# Reading the interface of a minibinder against a bS18 acetyltransferase

The starting design is a 65-residue minibinder with no reliably predicted position on its target, the [ribosomal protein bS18]-alanine N-acetyltransferase from Desulfovibrionaceae. All structures and binding outcomes here are computer predictions, with no measurement behind them.

Target sequence: MSLPAGDTAPRRLTAGDAAAMQALEAACFSLPWSEEQCRAAFSQQAFVAYGLEEAGVLQGYISLYQAADELEVLNLAVLPVARRQGLGERLLRTALQEAEKTGINRALLEVRTGNAPAIALYEKCGFVRVGKRPRYYADTGEDALIYQCDLAPQD

Starting binder: RPIKFVKAEKLYEDNKIAVYKIYDEDGKAFEFTFLKDENGNLIVTKIEYSYRLTFLAMLFLVKLQ

Backbone model:
């Protein structure tokens, strides 16, 4: 039985969501944040997270750090069984739209060279590769690709 | 394997900033500069490294408390 693709709007997450966020991190990444780290993140004023739920279960979330005129995507996690339903795109687009309303002009993120699905998603959403950080991912020695998306037209 | 921070050394601190030298499990050193809010809490910056790495460093420093 598949969950229906929903019009469920992403909701702002709080520290109370830390356990669910950790579970998604563990399902998605080799180096997940701990539950305590997820909870502590909400003490930072610039930290923002949005999540999508279906039937009371968090299906995915995105977290960001917003400072000055830019944001950085910290994590984007979607349960494997829910990935083919466009949830990552919905989370990312919601985060960028909300950030644009507050005067953020630029979004940045870092992604493993081997994460083709994530890279494809970011490129679909307007991100372009602008750089590389050598040996950023300790578990594999992989470089991090740096992607950027401009949120407002520039003259 | 994630960068696992294991040790921190405060290099400098006043009422507006704090600078830490933090070591990973292989002994590699990273220097992080944080701003401080009115209550003395560390604020993540993008000075030496990305917000993500600096955020992880901040969480490590909080954990040492």
């Amino acid at each position: 039985m598949s969950l229906p693709a929903g019009d469920t709007a992403p909701r702002r997450l709080t520290a109370g969501d830390a356990a669910a966020m950790q579970a998604l991190e563990a399902a998605c990444f080799s180096l997940p944040w701990s539950e305590e780290q997820c909870r502590a993140a909400f003490s930072q004023q610039a930290f923002v997270a949005y999540g999508l739920e279906e039937a009371g279960v968090l299906q995915g979330y995105i977290s960001l750090y917003q400072a000055a005129d830019e944001l950085e995507v910290l994590n984007l996690a979607v349960l494997p069984v829910a990935r083919r339903q466009g949830l990552g795109e919905r989370l990312l687009r919601t985060a960028l739209q909300e950030a644009e309303k507050t005067g953020i002009n630029r979004a940045l993120l870092e992604v493993r060279t081997g994460n083709a699905p994530a890279i494809a998603l970011y490129e679909k959403c307007g991100f372009v590769r602008v750089g590389k950080r050598p040996r950023y991912y300790a578990d594999t020695g992989e470089d991090a690709l740096i992607y950027q998306c401009d949120l407002a037209p520039q003259d | 394997r994630p960068i696992k921070f294991v040790k921190a050394e405060k290099l400098y601190e006043d009422n507006k900033i704090a600078v830490y030298k933090i070591y990973d499990e292989d002994g590699k050193a990273f220097e992080f500069t944080f701003l401080k809010d009115e209550n003395g809490n560390l604020i993540v910056t993008k000075i030496e490294y990305s917000y993500r790495l600096t955020f992880l460093a901040m969480l490590f420093l909080v954990k040492l408390q």

Each trial mutates the parent, meaning the best binder so far, and is compared with it. Mutations carry forward only when they give a predicted gain.

## The binder's helix and the loop before it

What follows from S to R at position 50, in the loop, with L to V at position 56, in the helix? Predicted affinity falls. One mutation adds a long, positive side chain and the other shortens a hydrophobic one, but neither design docks reliably enough for contacts to explain the result.

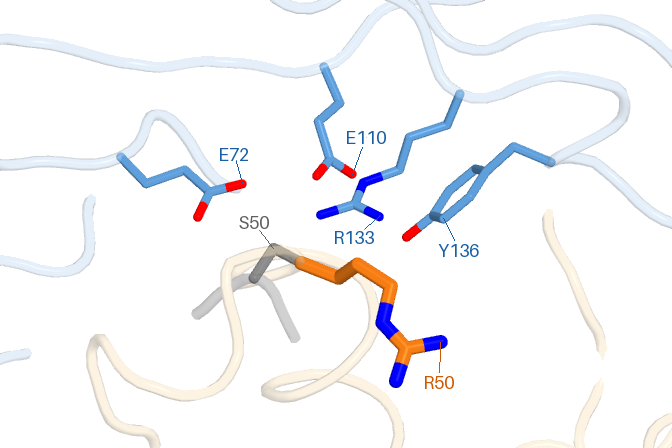
S to R at position 50 near target E72, E110 and R133, with the old side chain gray, the new one orange and target residues blue. The close-ups each come from a single predicted structure, whose polar contacts are dashed; a bond that most other predictions lack is treated as absent in the text.

How about V to E at loop position 44 with L to F at helix position 59? The pair is predicted to weaken binding. Without a settled pose, the effects of the new charge and the larger ring cannot be traced.

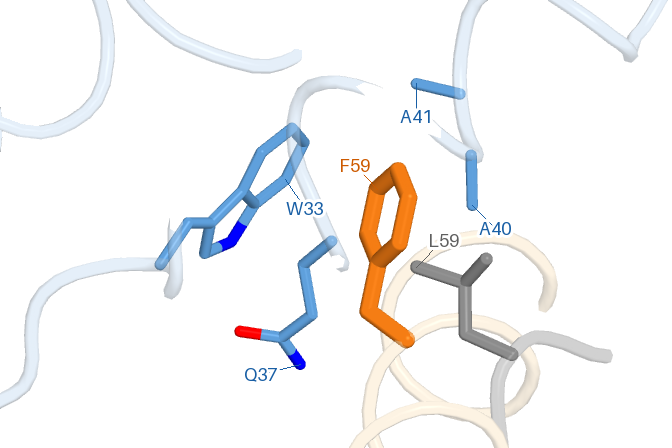
L to F at position 59, with target W33, Q37 and A40.

Does Y to F at position 51, early in the helix, matter? It is expected to reduce affinity. Only a hydroxyl is removed, but the binder's placement remains too uncertain to show what that group does.

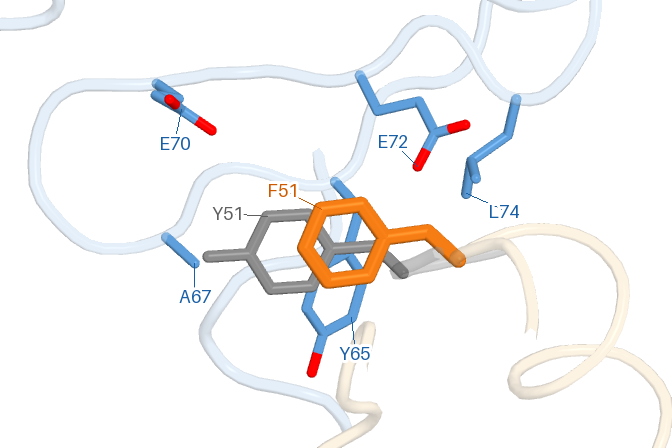
Y to F at position 51, with target Y65, A67 and E72.

What about two helix mutations, F to M at position 55 and L to E at position 56? Predicted affinity rises sharply, and this variant becomes the parent. The binder now has a defined pose: M55 nestles among target W33, Q44, F47, Y65 and L74, while E56 lies against target W33 and hydrogen-bonds to it. Flexible methionine may fit this largely hydrophobic patch better than a rigid ring, and glutamate can accept a bond from the indole NH, as leucine cannot. Neither mutation is tested alone.

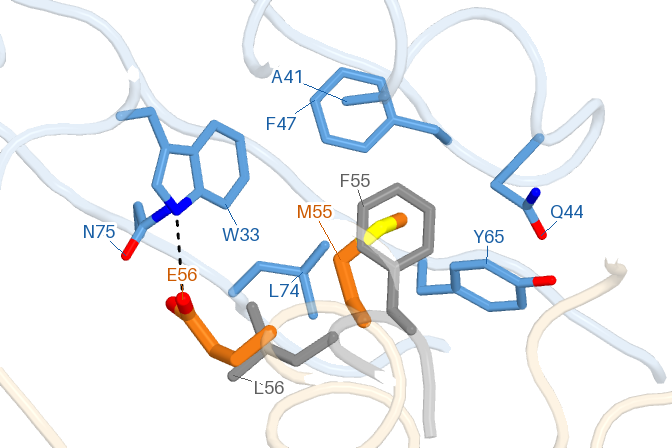
F to M at position 55 and L to E at position 56, with target W33, F47, Y65 and L74.

How does this parent respond to S to W at position 50 with L to Y at position 59? The predicted loss is large, and the pose becomes uncertain. In the parent, S50 hydrogen-bonds to target E110, and L59 rests against target W33, Q37 and A40. Either site may lack room for a big ring.

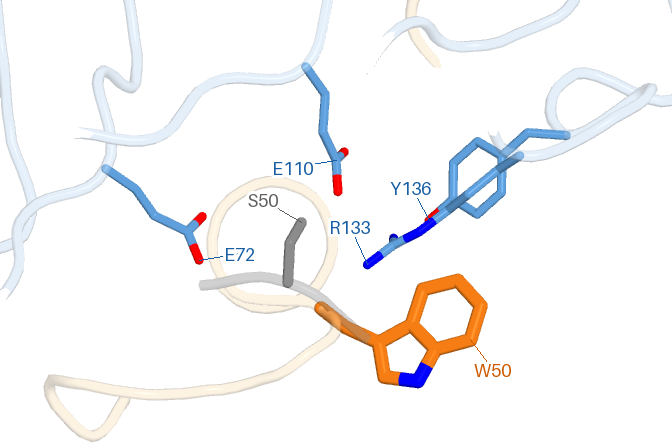
S to W at position 50, overlaid on the parent's pose, with target E72, E110 and R133.

What does R to K at helix position 52 do? Predicted affinity holds about level. Lysine keeps the backbone hydrogen bond to target E72, and still touches target L74 and bonds to its backbone. Arginine's additional bond to the backbone of target E110 is lost, so it appears dispensable.

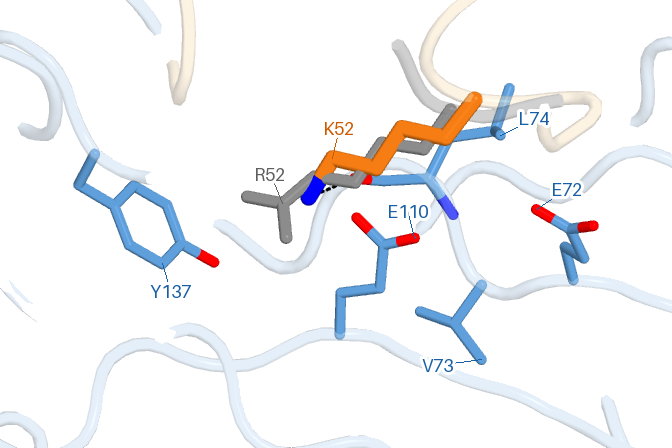
R to K at position 52, with target E72, L74 and E110.

## The N-terminus, loops and helix face

Does R to Q at position 1, the binder's tip, change things? Predicted binding is much the same. R1 forms a salt bridge with target E25 and leans on W33, whereas Q1 hydrogen-bonds to target S30. Both bond through their backbone to target R112. The salt bridge seems optional, as do two contacts lost elsewhere, from binder R52 to target E110 and binder L53 to target Y136.

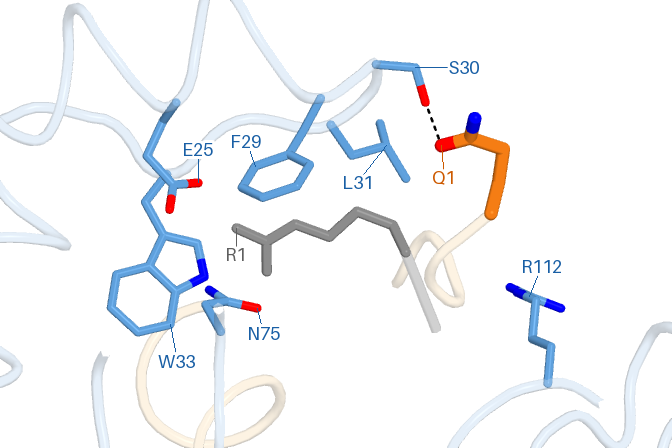
R to Q at position 1, with target E25, S30, W33 and R112.

What comes of the loop mutations K to A at position 46 and Y to L at position 49? Predicted affinity falls steeply, and no dependable pose remains. The parent's K46 makes salt bridges with target E70 and E72, which alanine cannot. That is a plausible cause, although Y49, with no steady target contact, could matter to the binder's fold.

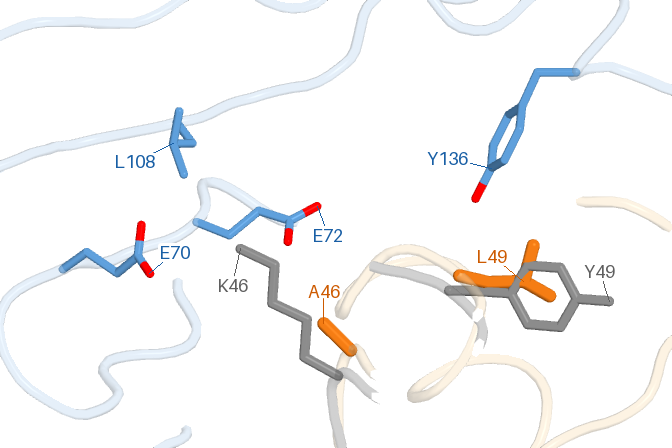
K to A at position 46 and Y to L at position 49, with target E70, E72 and Y136.

And S to H at loop position 50 with F to H at helix position 60? Together they are predicted to weaken binding greatly, leaving the placement unresolved. Histidine may disrupt the bond from S50 to target E110. F60 only grazes target Q37, but its replacement may share the blame.

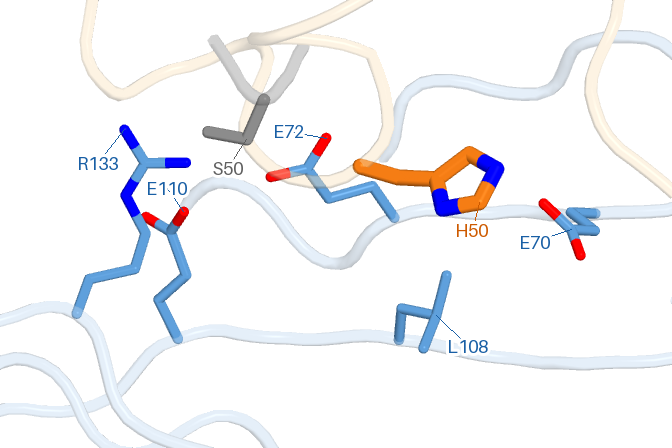
S to H at position 50, with target E72, E110 and R133.

What if R to Q at position 1 accompanies E to D at position 56? Expected affinity is essentially unchanged. Q1 gives up the arginine's contacts and just brushes target L31. The shorter D56 no longer lies against target W33 but keeps the hydrogen bond, suggesting that either carboxylate serves.

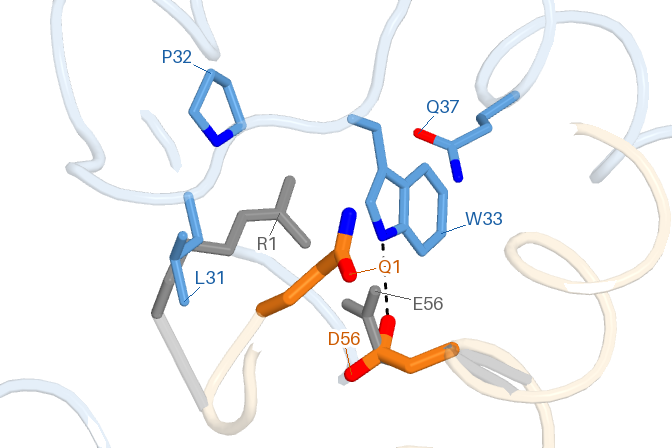
R to Q at position 1 and E to D at position 56, with the parent overlaid on the new pose, near target L31 and W33.

How does R to M at position 52 compare? Predicted affinity is lower. Methionine retains the packing against target L74 and the backbone bond to target E72, but its side chain cannot donate hydrogen bonds to the target's backbone. Binder K46 also loses its salt bridge to target E72, and binder S50 its bond to target E110. Since lysine is tolerated, a positive hydrogen-bond donor probably suits this acidic area.

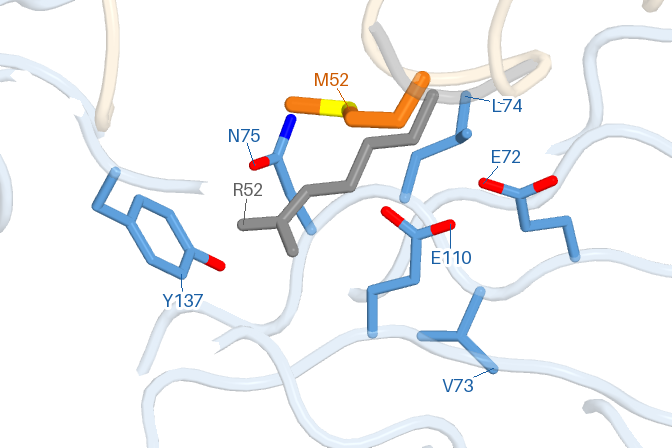
R to M at position 52, with target E72, L74 and E110.

What results from R to F at position 1 with S to K at position 50? The pair brings a predicted loss. F1 merely skims target L31, while K50 trades serine's hydrogen bond for packing against target E72, E110 and R133, whose positive charge may repel it. Binder R52 gains a bond to target N75, but binder K46 and R52 lose their links to target E72, and binder K4 leaves target L31. Either mutation could be responsible.

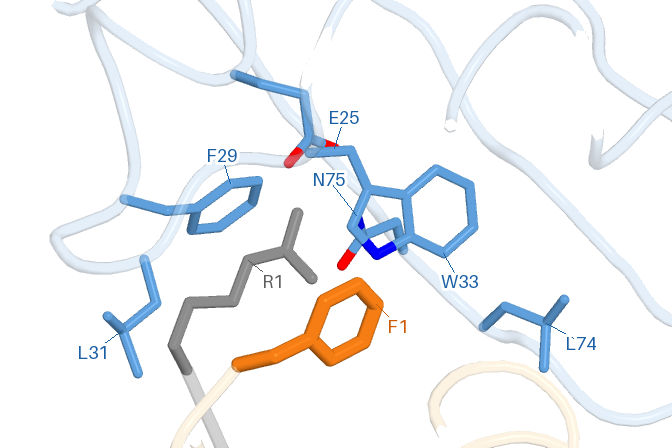
R to F at position 1, with target E25, L31 and W33.

Does L to F at helix position 53 make a difference? Predicted affinity stays about where it is. Leucine touches target Y136 and phenylalanine finds no lasting partner, so that contact seems to contribute little.

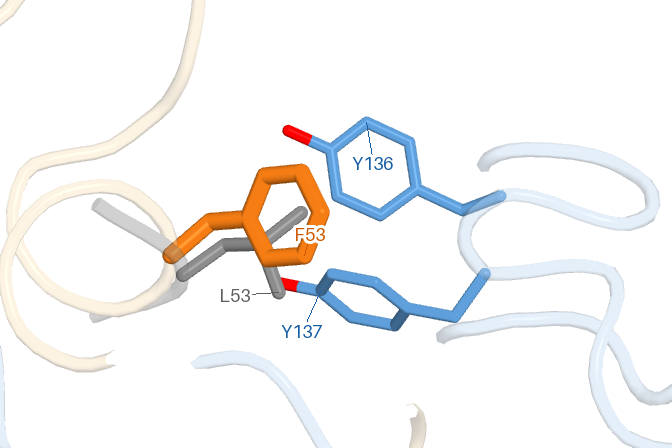
L to F at position 53, with target Y136 and Y137.

## Around target Q44 and the flanking loops

What happens with P to F at position 2 and V to Q at position 44, both in loops? They are expected to reduce affinity severely, and the binder loses its clear pose. The parent's P2 lightly touches target R112 and Y137, whereas V44 holds target Q44 and Y65 through packing and backbone hydrogen bonds. Losing that compact valine is the likelier cause, though it is not isolated.

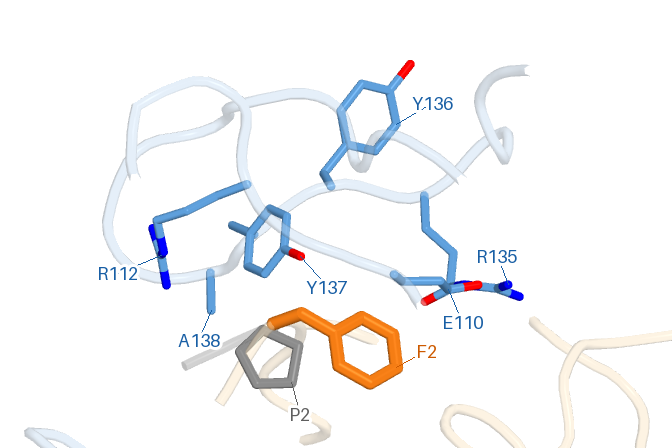
P to F at position 2, with target R112 and Y137.

How about R to Q at position 1 with I to Q at position 43, in the fourth strand? Predicted affinity falls. I43 scarcely meets target Q44 and Y65, while Q43 packs against target Q44 and bonds to the backbone of target S43. Binder I3 gains contact with target Y136, and binder L59 loses target A40. The position 1 mutation is neutral alone, which points to Q43, although its added contacts do not explain the loss.

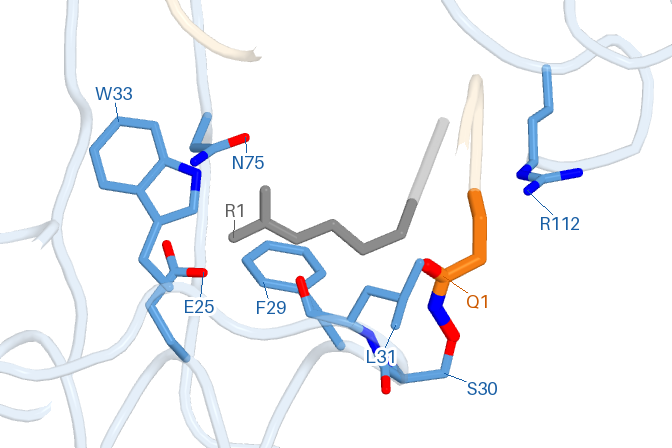
R to Q at position 1, with target E25, W33 and R112.

What does D to Y at loop position 26 do alongside R to K at position 52? There is no appreciable change in predicted binding. Y26 rests on target D139, which aspartate hardly reaches, and K52 again keeps the bonds to target E72 and L74. The added packing brings no evident benefit here.

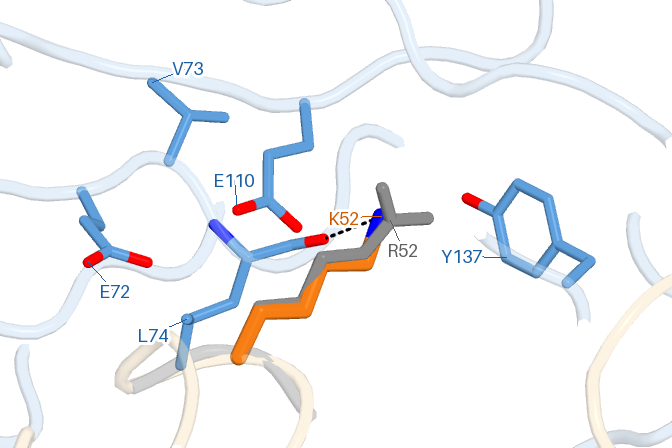
R to K at position 52, with target E72, L74 and E110.

What is the effect of M to F at helix position 58? It is predicted to strengthen binding, and the variant becomes the parent. Both side chains lie against target Q44, and the flat ring may cover it better. The contacts alone do not explain the gain, especially as binder S50 loses its bond to target E110 and binder L53 its contact with target Y136.

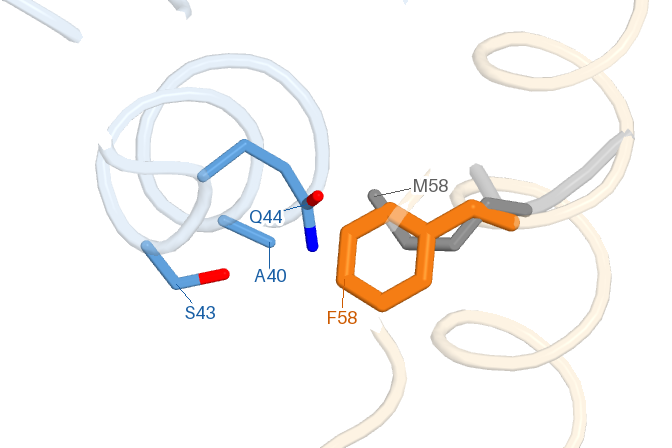
M to F at position 58, with target A40, S43 and Q44.

What about L to T at strand position 42 with R to P at helix position 52? Predicted affinity is far lower, with no trustworthy pose. In the parent, L42 bonds through its backbone to target Q44, and R52 bonds to target E72, L74 and E110. Proline has neither a backbone NH nor a side-chain donor, which could account for the loss, though threonine may contribute.

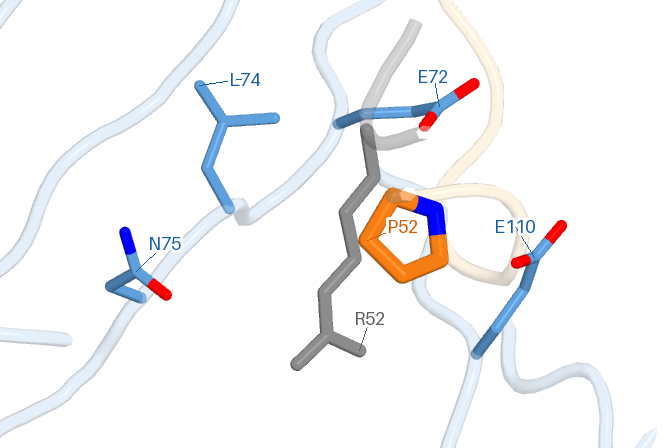
R to P at position 52, overlaid on the parent's pose, with target E72, L74 and E110.

How do the loop mutations P to D at position 2 and D to Y at position 26 fare? They are expected to enhance affinity, and both are kept. D2 preserves proline's contact with target Y137 and adds packing and a salt bridge with target R112. Y26 lies against target A138 and D139, where D26 has no steady contact. The earlier neutral trial containing Y26 hints that the salt bridge matters more, but it uses a different parent, so the credit remains shared.

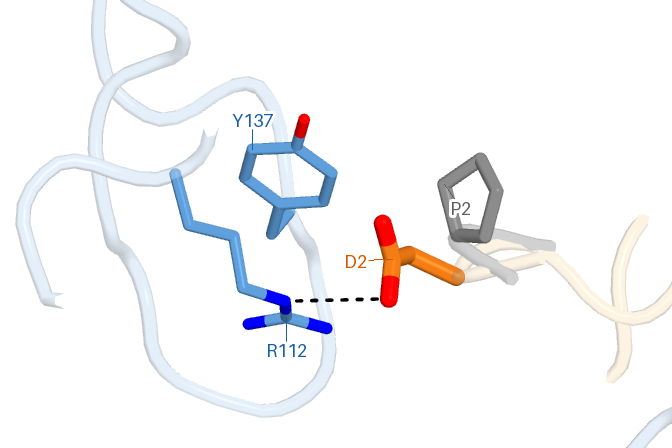
P to D at position 2, with target R112 and Y137.

## The whole interface

The best design overall carries D2, Y26, M55, E56 and F58, and its predicted affinity is far higher than the starting design's.

Its sequence: RDIKFVKAEKLYEDNKIAVYKIYDEYGKAFEFTFLKDENGNLIVTKIEYSYRLTMEAFLFLVKLQ

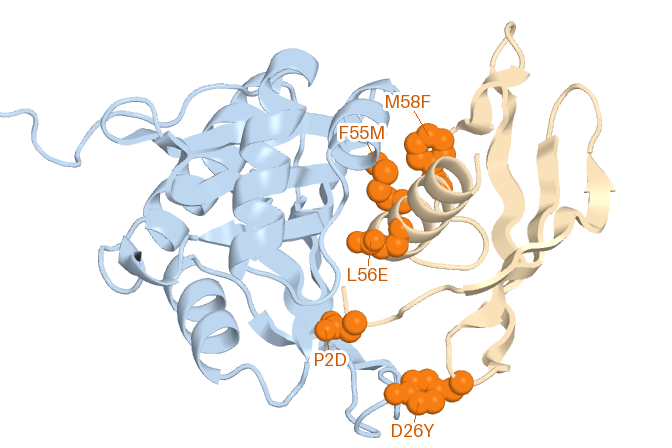
The final complex, with the target pale blue, the binder pale orange and side chains that differ from the start as orange spheres.

The predictions favor a binder helix that covers the target's W33 and Q44 surface, with flexible, hydrophobic M55, a carboxylate at position 56, aromatic F58 and aliphatic L59. Beside it, binder L42 and V44 supply backbone hydrogen bonds to target Q44.

Facing the acidic target E70, E72 and E110, they favor positive K46, small S50, tyrosine at position 51, and arginine or lysine at position 52. At the edge, acidic D2 next to target R112 and aromatic Y26 against target A138 and D139 are favored as a pair. Binder positions 1 and 53 tolerate some change.

The predictions argue against methionine at position 52 and, in the starting design, phenylalanine at 51. With less certainty, because the mutations come in pairs, they also disfavor proline at 52, large side chains at 50, aromatic rings at 59, polar side chains at 43 or 44, and removing the charge at 46.